Mutating a minibinder against a mycobacterial methyltransferase

The target is an N-6-adenine-methyltransferase from Mycolicibacterium.

Target sequence: MAFQPFAGGTDVWLTPRHLLAALGEFDLDPCAAPDPTRWPTARRHICLPDDGLSAPWSGRVWLNPPYGAQVHRWVSRLADHGDGIALIFARTDTTGFMNHVWRRADAVCFLQRRLVFHHSDGTAAANDCGAPSVLVAFGRNNVDILARAIERGQLGAVLVDRETGWQLPASDPTLPFEDA

Starting binder sequence: DEDDKRFEALKSAAMEELRPEMEEKAKEKGLISAKDVIDTLDRFLDAMRRDFKPNRDVDLEDIKRLVRAVIQ

All structures and binding effects described here come from prediction, and none has been measured.

The first mutant is P54Q, in a binder loop. The starting binder cannot be placed reliably on the target, so P54 has no known partners. P54Q is predicted to weaken binding. The mutant's placement is also uncertain, leaving no contacts to explain why, and the starting design remains the parent sequence.

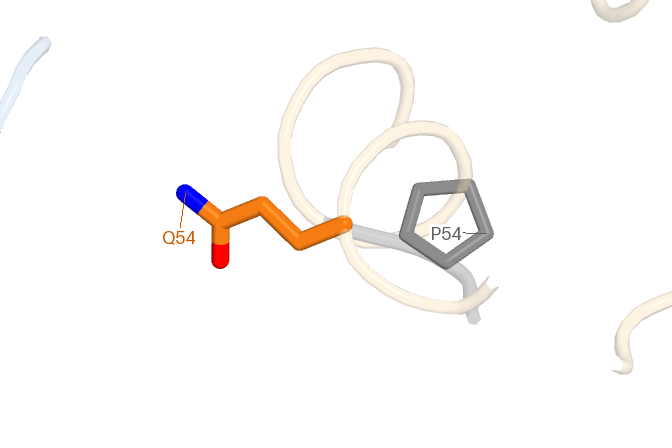
P54Q, with the old binder overlaid on the new pose and no target residue near enough to draw; close-ups show old side chains gray, new ones orange and target residues blue. In every panel, a dashed line is a polar contact in that particular model; only those that persist from model to model count as bonds in the text.

D51S + F52D + P54A + Q72F changes the binder's helix 2, the following loop and the C-terminus, all without known contacts. Per the model, this combination probably lowers affinity. No dependable pose emerges, so the cause is unclear and the parent sequence stands.

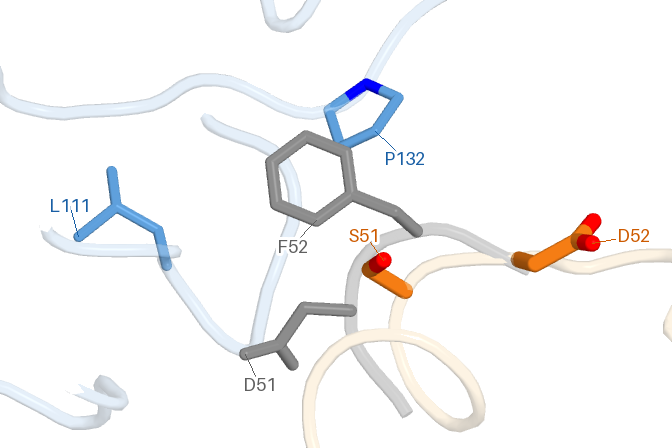
F52D and D51S near target L111 and P132, with the old binder overlaid on the new pose.

F44K + M48Y + F52Y + Q72F replaces two hydrophobic residues in helix 2 and two in or beyond loops, again with no partners assigned. In the parent sequence, this set seems unfavorable to predicted binding. The pose is still unresolved, and the mutations are dropped.

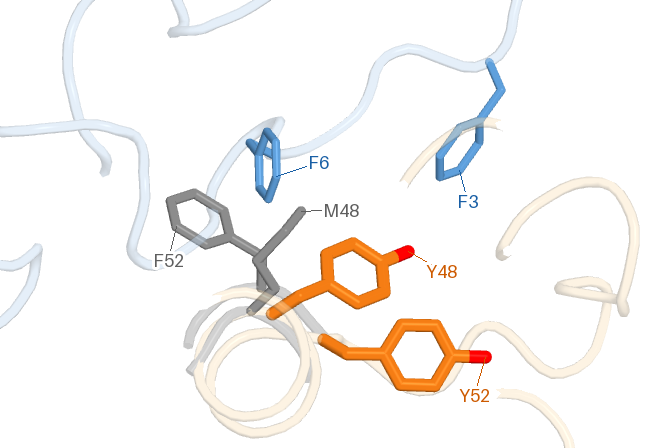
F52Y and M48Y near target F3 and F6, with the old binder overlaid on the new pose.

D51W + D59T replaces an aspartate in each of helices 2 and 3, neither with established contacts. The pair yields a stronger predicted binder and becomes the parent sequence. A credible pose appears: W51 rests against target W102 and R103, and its backbone hydrogen-bonds to target R162. T59 makes no consistent contact. The broad indole ring plausibly provides an anchor that aspartate could not, although neither mutation is tested alone.

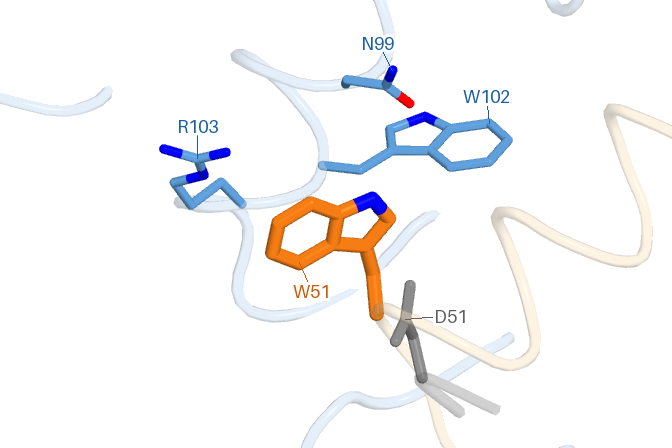
D51W with target N99, W102 and R103.

In A47P + A69I, the helix 2 alanine only grazes target W102, while the helix 3 alanine lies against target Q112. The pair is predicted to strengthen binding and is kept. P47 meets target D93 and W102, while I69 reaches target L111, Q112, P132 and V158, with a backbone hydrogen bond to R114. Larger nonpolar side chains may fill space the alanines left empty. The pose also shifts, moving binder F44 from target W102 to A90 and T92, so the gain may be spread across the interface.

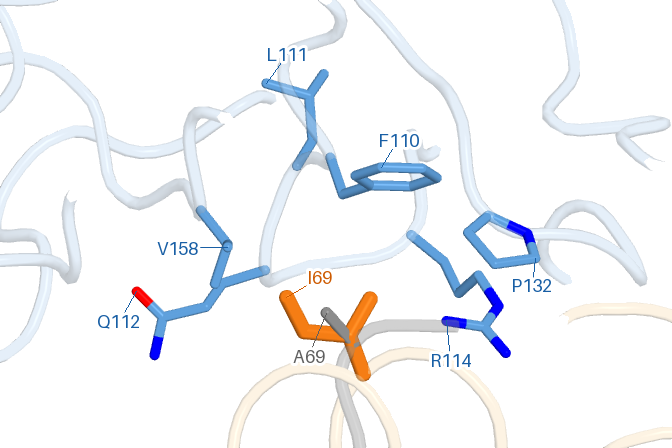
A69I with target F110, L111, Q112, R114, P132 and V158.

D62A changes a helix 3 aspartate that sits against target W166. Per the model, it probably boosts affinity, and it joins the parent sequence. A62 retains that contact and adds target L168. A carboxylate is costly to shield from water, so a small nonpolar side chain likely suits this greasy patch better.

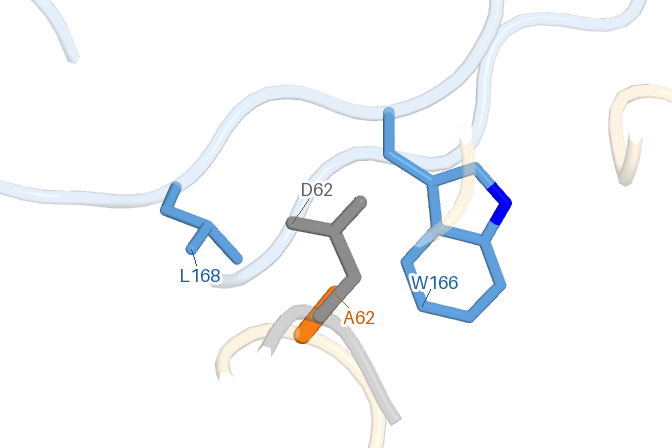
D62A with target W166 and L168.

R43M + L66N alters a helix 2 arginine that brushes target T92 and D93, and a helix 3 leucine nestled among target F110, V158 and W166. It seems highly unfavorable to predicted binding and is discarded. The binder no longer has a reliable pose. A polar amide in that hydrophobic cluster is the likelier cause, though R43M may contribute.

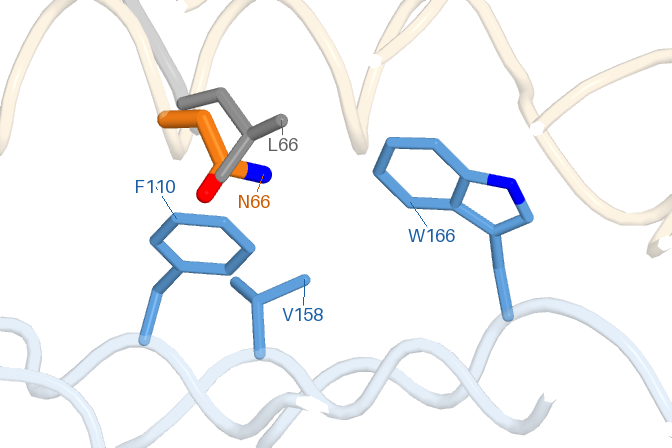
L66N with target F110, V158 and W166, the mutant overlaid on the parent's pose.

F44S + F52R + R65F + L66S changes four interface residues. Binder F44 contacts target A90, T92 and F110; F52 contacts W102, A107, V108, V160 and R162; R65 hydrogen-bonds to Q112 and touches P169; and L66 occupies its hydrophobic cluster. The result is a much weaker predicted binder, which is set aside. Again the pose becomes uncertain. Making three hydrophobic contacts polar at once probably removes too much packing, but their shares cannot be separated.

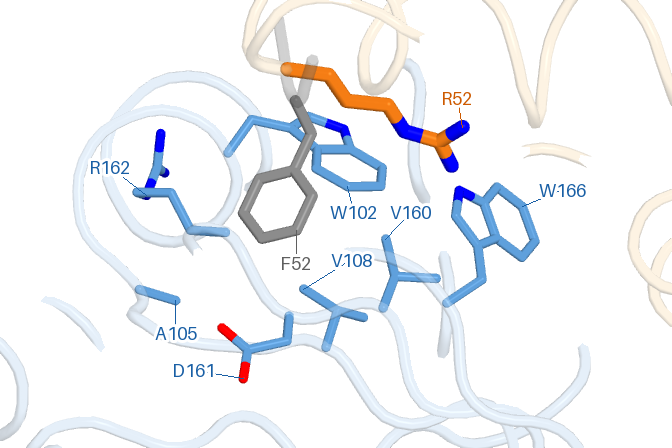
F52R with target W102, A105, V108, V160, D161, R162 and W166, the mutant overlaid on the parent's pose.

R65L changes only the helix 3 arginine that touches target Q112 and P169. It is predicted to strengthen binding and is carried forward. L65 gives up the hydrogen bond, keeps target P169 and gains V158. Nonpolar packing here appears to be worth more than that bond, though the pose also shifts and binder F52 leaves target W102.

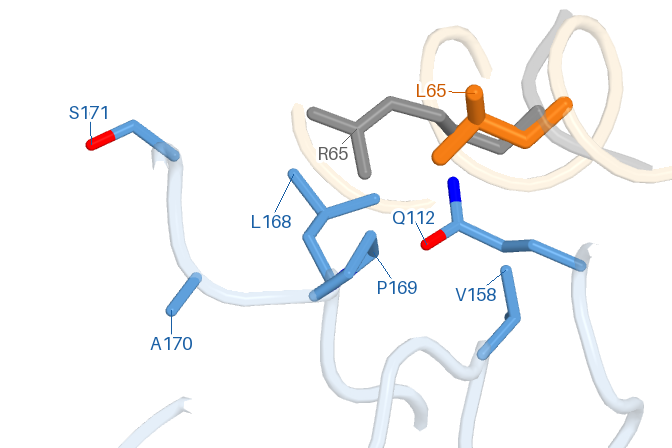
R65L with target Q112, V158, L168, P169, A170 and S171.

In L31N + D36S + K53L + E61P, the first two residues have no lasting target contact, loop residue K53 lies along target E163 and G165, and E61 in helix 3 touches target L168. Per the model, the set probably lowers affinity, so it is dropped. L53 trades target E163 for T164, and P61 still meets L168. Losing a positive charge near E163 could matter, as could proline's disruption of helical hydrogen bonding.

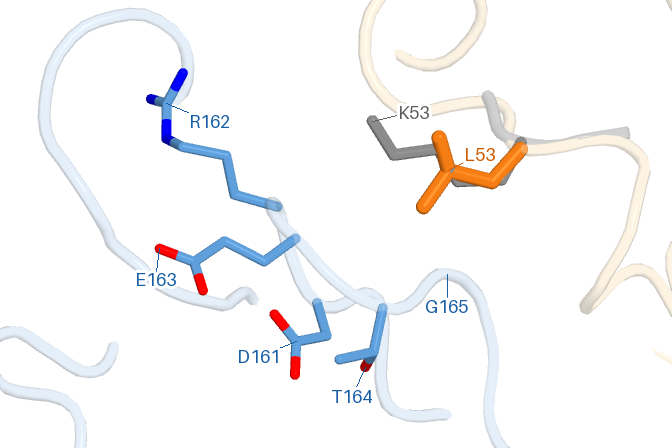
K53L with target D161, R162, E163, T164 and G165.

F44L changes the helix 2 phenylalanine that fits against target A90, T92 and F110 and makes a backbone hydrogen bond to T92. In the parent sequence, it seems strongly unfavorable to predicted binding and is rejected. L44 keeps the hydrogen bond and touches target D93, but loses the other packing. Hydrophobicity alone is apparently insufficient: this site seems to need the phenyl ring's reach and flat shape.

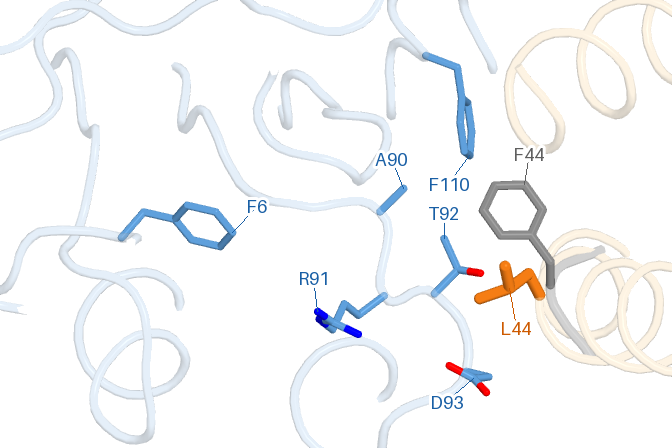
F44L with target F6, A90, R91, T92, D93 and F110.

F44L + R50K pairs that mutation with one at a helix 2 arginine, which touches target M98 and sits near the similarly charged R103. This gives a much weaker predicted binder, and the parent sequence stays. K50 moves to target W102, while L44 again misses target A90 and F110. F44L could account for the loss by itself, so we learn little about lysine here.

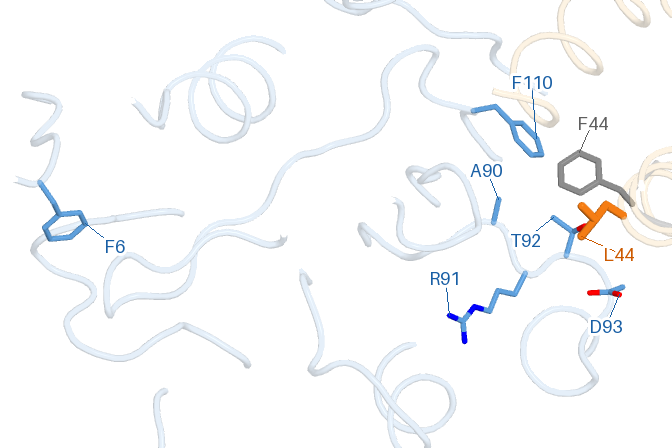
F44L in the double mutant, with target F6, A90, R91, T92, D93 and F110.

In D36W + K53A + L65M + Q72D, D36 has no regular partner, K53 contacts target E163 and G165, and L65 contacts target V158 and P169. Terminal Q72 hydrogen-bonds to the backbone of target Q112 and rests on R114. The set is predicted to weaken binding greatly and is not kept. M65 preserves both contacts, but W36 and A53 make none consistently, and D72 merely skims target R114. The shorter side chains at 53 and 72 are plausible causes, since both give up interactions.

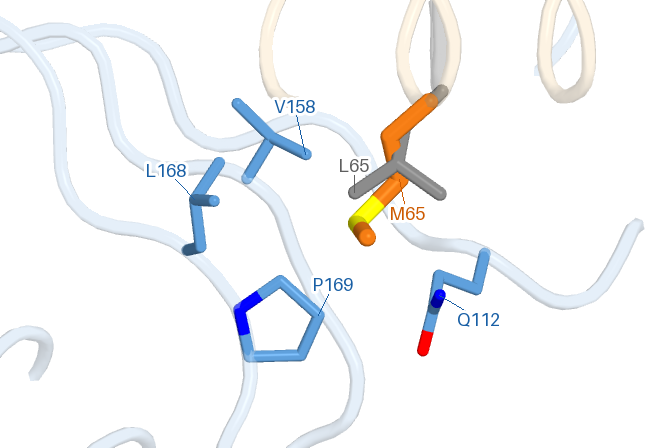
L65M with target Q112, V158, L168 and P169.

F44Y + F52L + V58I + V70I changes the ring against target A90, T92 and F110, a loop residue now without steady contact, and two helix 3 valines, one on target W166 and one just reaching R114. Per the model, affinity probably falls sharply, so the parent sequence is unchanged. L52 gains target V160 and W166, and the isoleucines change little, but Y44 retains only its backbone hydrogen bond. Its hydroxyl may not fit the site, although this mutant does not isolate that effect.

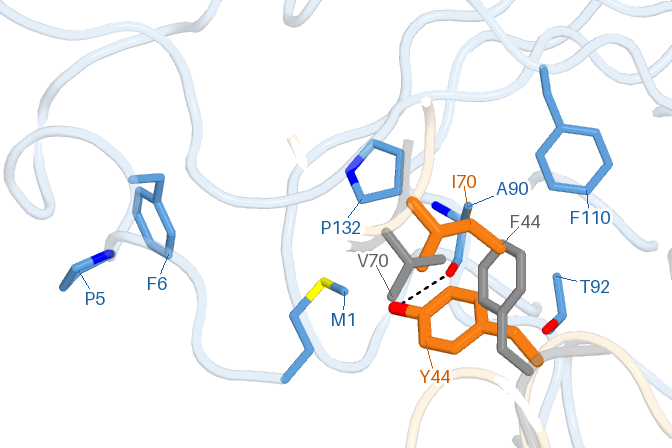
F44Y and V70I with target M1, P5, F6, A90, T92, F110 and P132.

E8K + K29L + D36E + R56D alters two residues in helix 1, one in helix 2 and one in a loop, none in sustained contact with the target. The set seems favorable to predicted binding and enters the parent sequence. The new residues make no sustained contacts either, so the interface does not explain the gain. Helix stability or charge distribution might be involved.

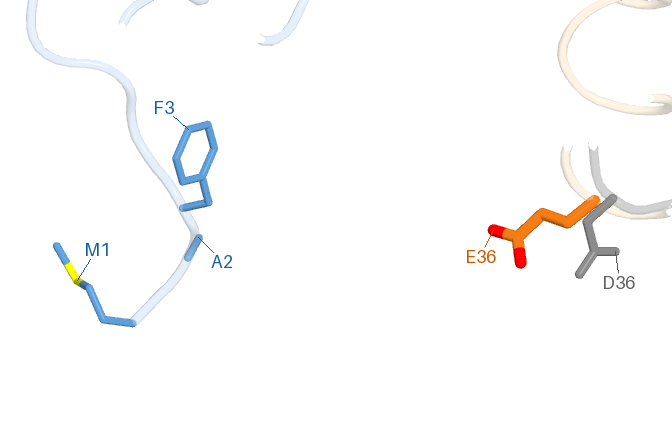
D36E with target M1, A2 and F3.

In T40S + M48I + V58K, T40 in helix 2 has no steady partner, nearby M48 contacts target W102, F110 and W166, and V58 lies on target W166. The combination leaves a stronger predicted binder and is kept. S40 grazes target A2, I48 keeps both tryptophans but loses F110, and K58 spans target W166 and L168. Binder K53 and D56 gain hydrogen bonds to the backbone of target R162 and W166, respectively. Those bonds and lysine's long aliphatic stem may explain the shared gain.

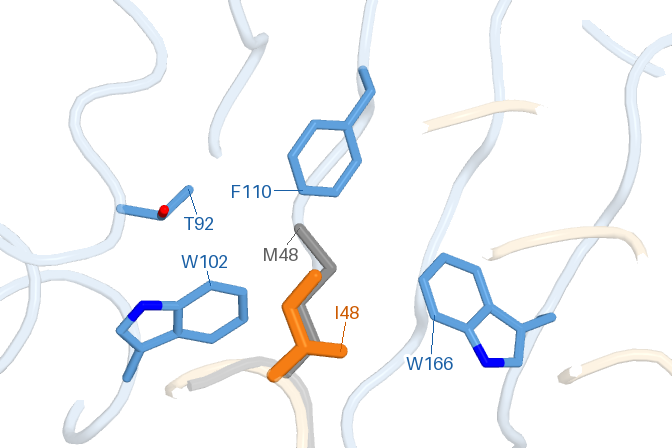
M48I with target T92, W102, F110 and W166.

That mutant is the best design overall, with a confidently modelled interface and far better predicted binding than the start. It carries E8K + K29L + D36E + T40S + A47P + M48I + D51W + R56D + V58K + D59T + D62A + R65L + A69I.

Final binder sequence: DEDDKRFKALKSAAMEELRPEMEEKAKELGLISAKEVIDSLDRFLDPIRRWFKPNDDKTLEAIKLLVRIVIQ

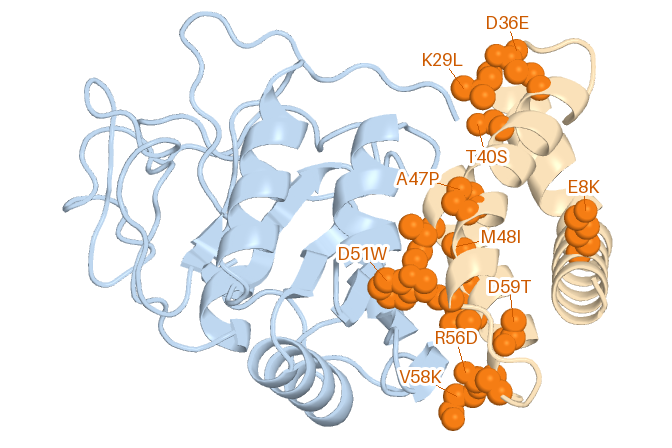
The final complex, with the target pale blue, the binder pale orange and side chains that differ from the start as orange spheres.

The predictions favor a largely hydrophobic face built from binder helices 2 and 3. Helix 2 offers phenylalanine at 44 for target A90, T92 and F110, compact nonpolar residues at 47 and 48 against target W102, and tryptophan at 51 among target W102, A107, V108 and V160. Helix 3 offers alanine at 62 against target W166, leucines at 65 and 66 around target V158, and isoleucine at 69 against target F110 and Q112. At the edges, binder K53, D56 and Q72 hydrogen-bond to the target backbone, and K58 covers target W166 and L168.

The single mutations give the firmest guidance: the predictions favor keeping F44 over leucine, and nonpolar residues over the original charges at 62 and 65. With less certainty, because other mutations came along, they argue against tyrosine or polar residues at 44, polar residues at 66, proline at 61, and shortening the side chains at 53 and 72.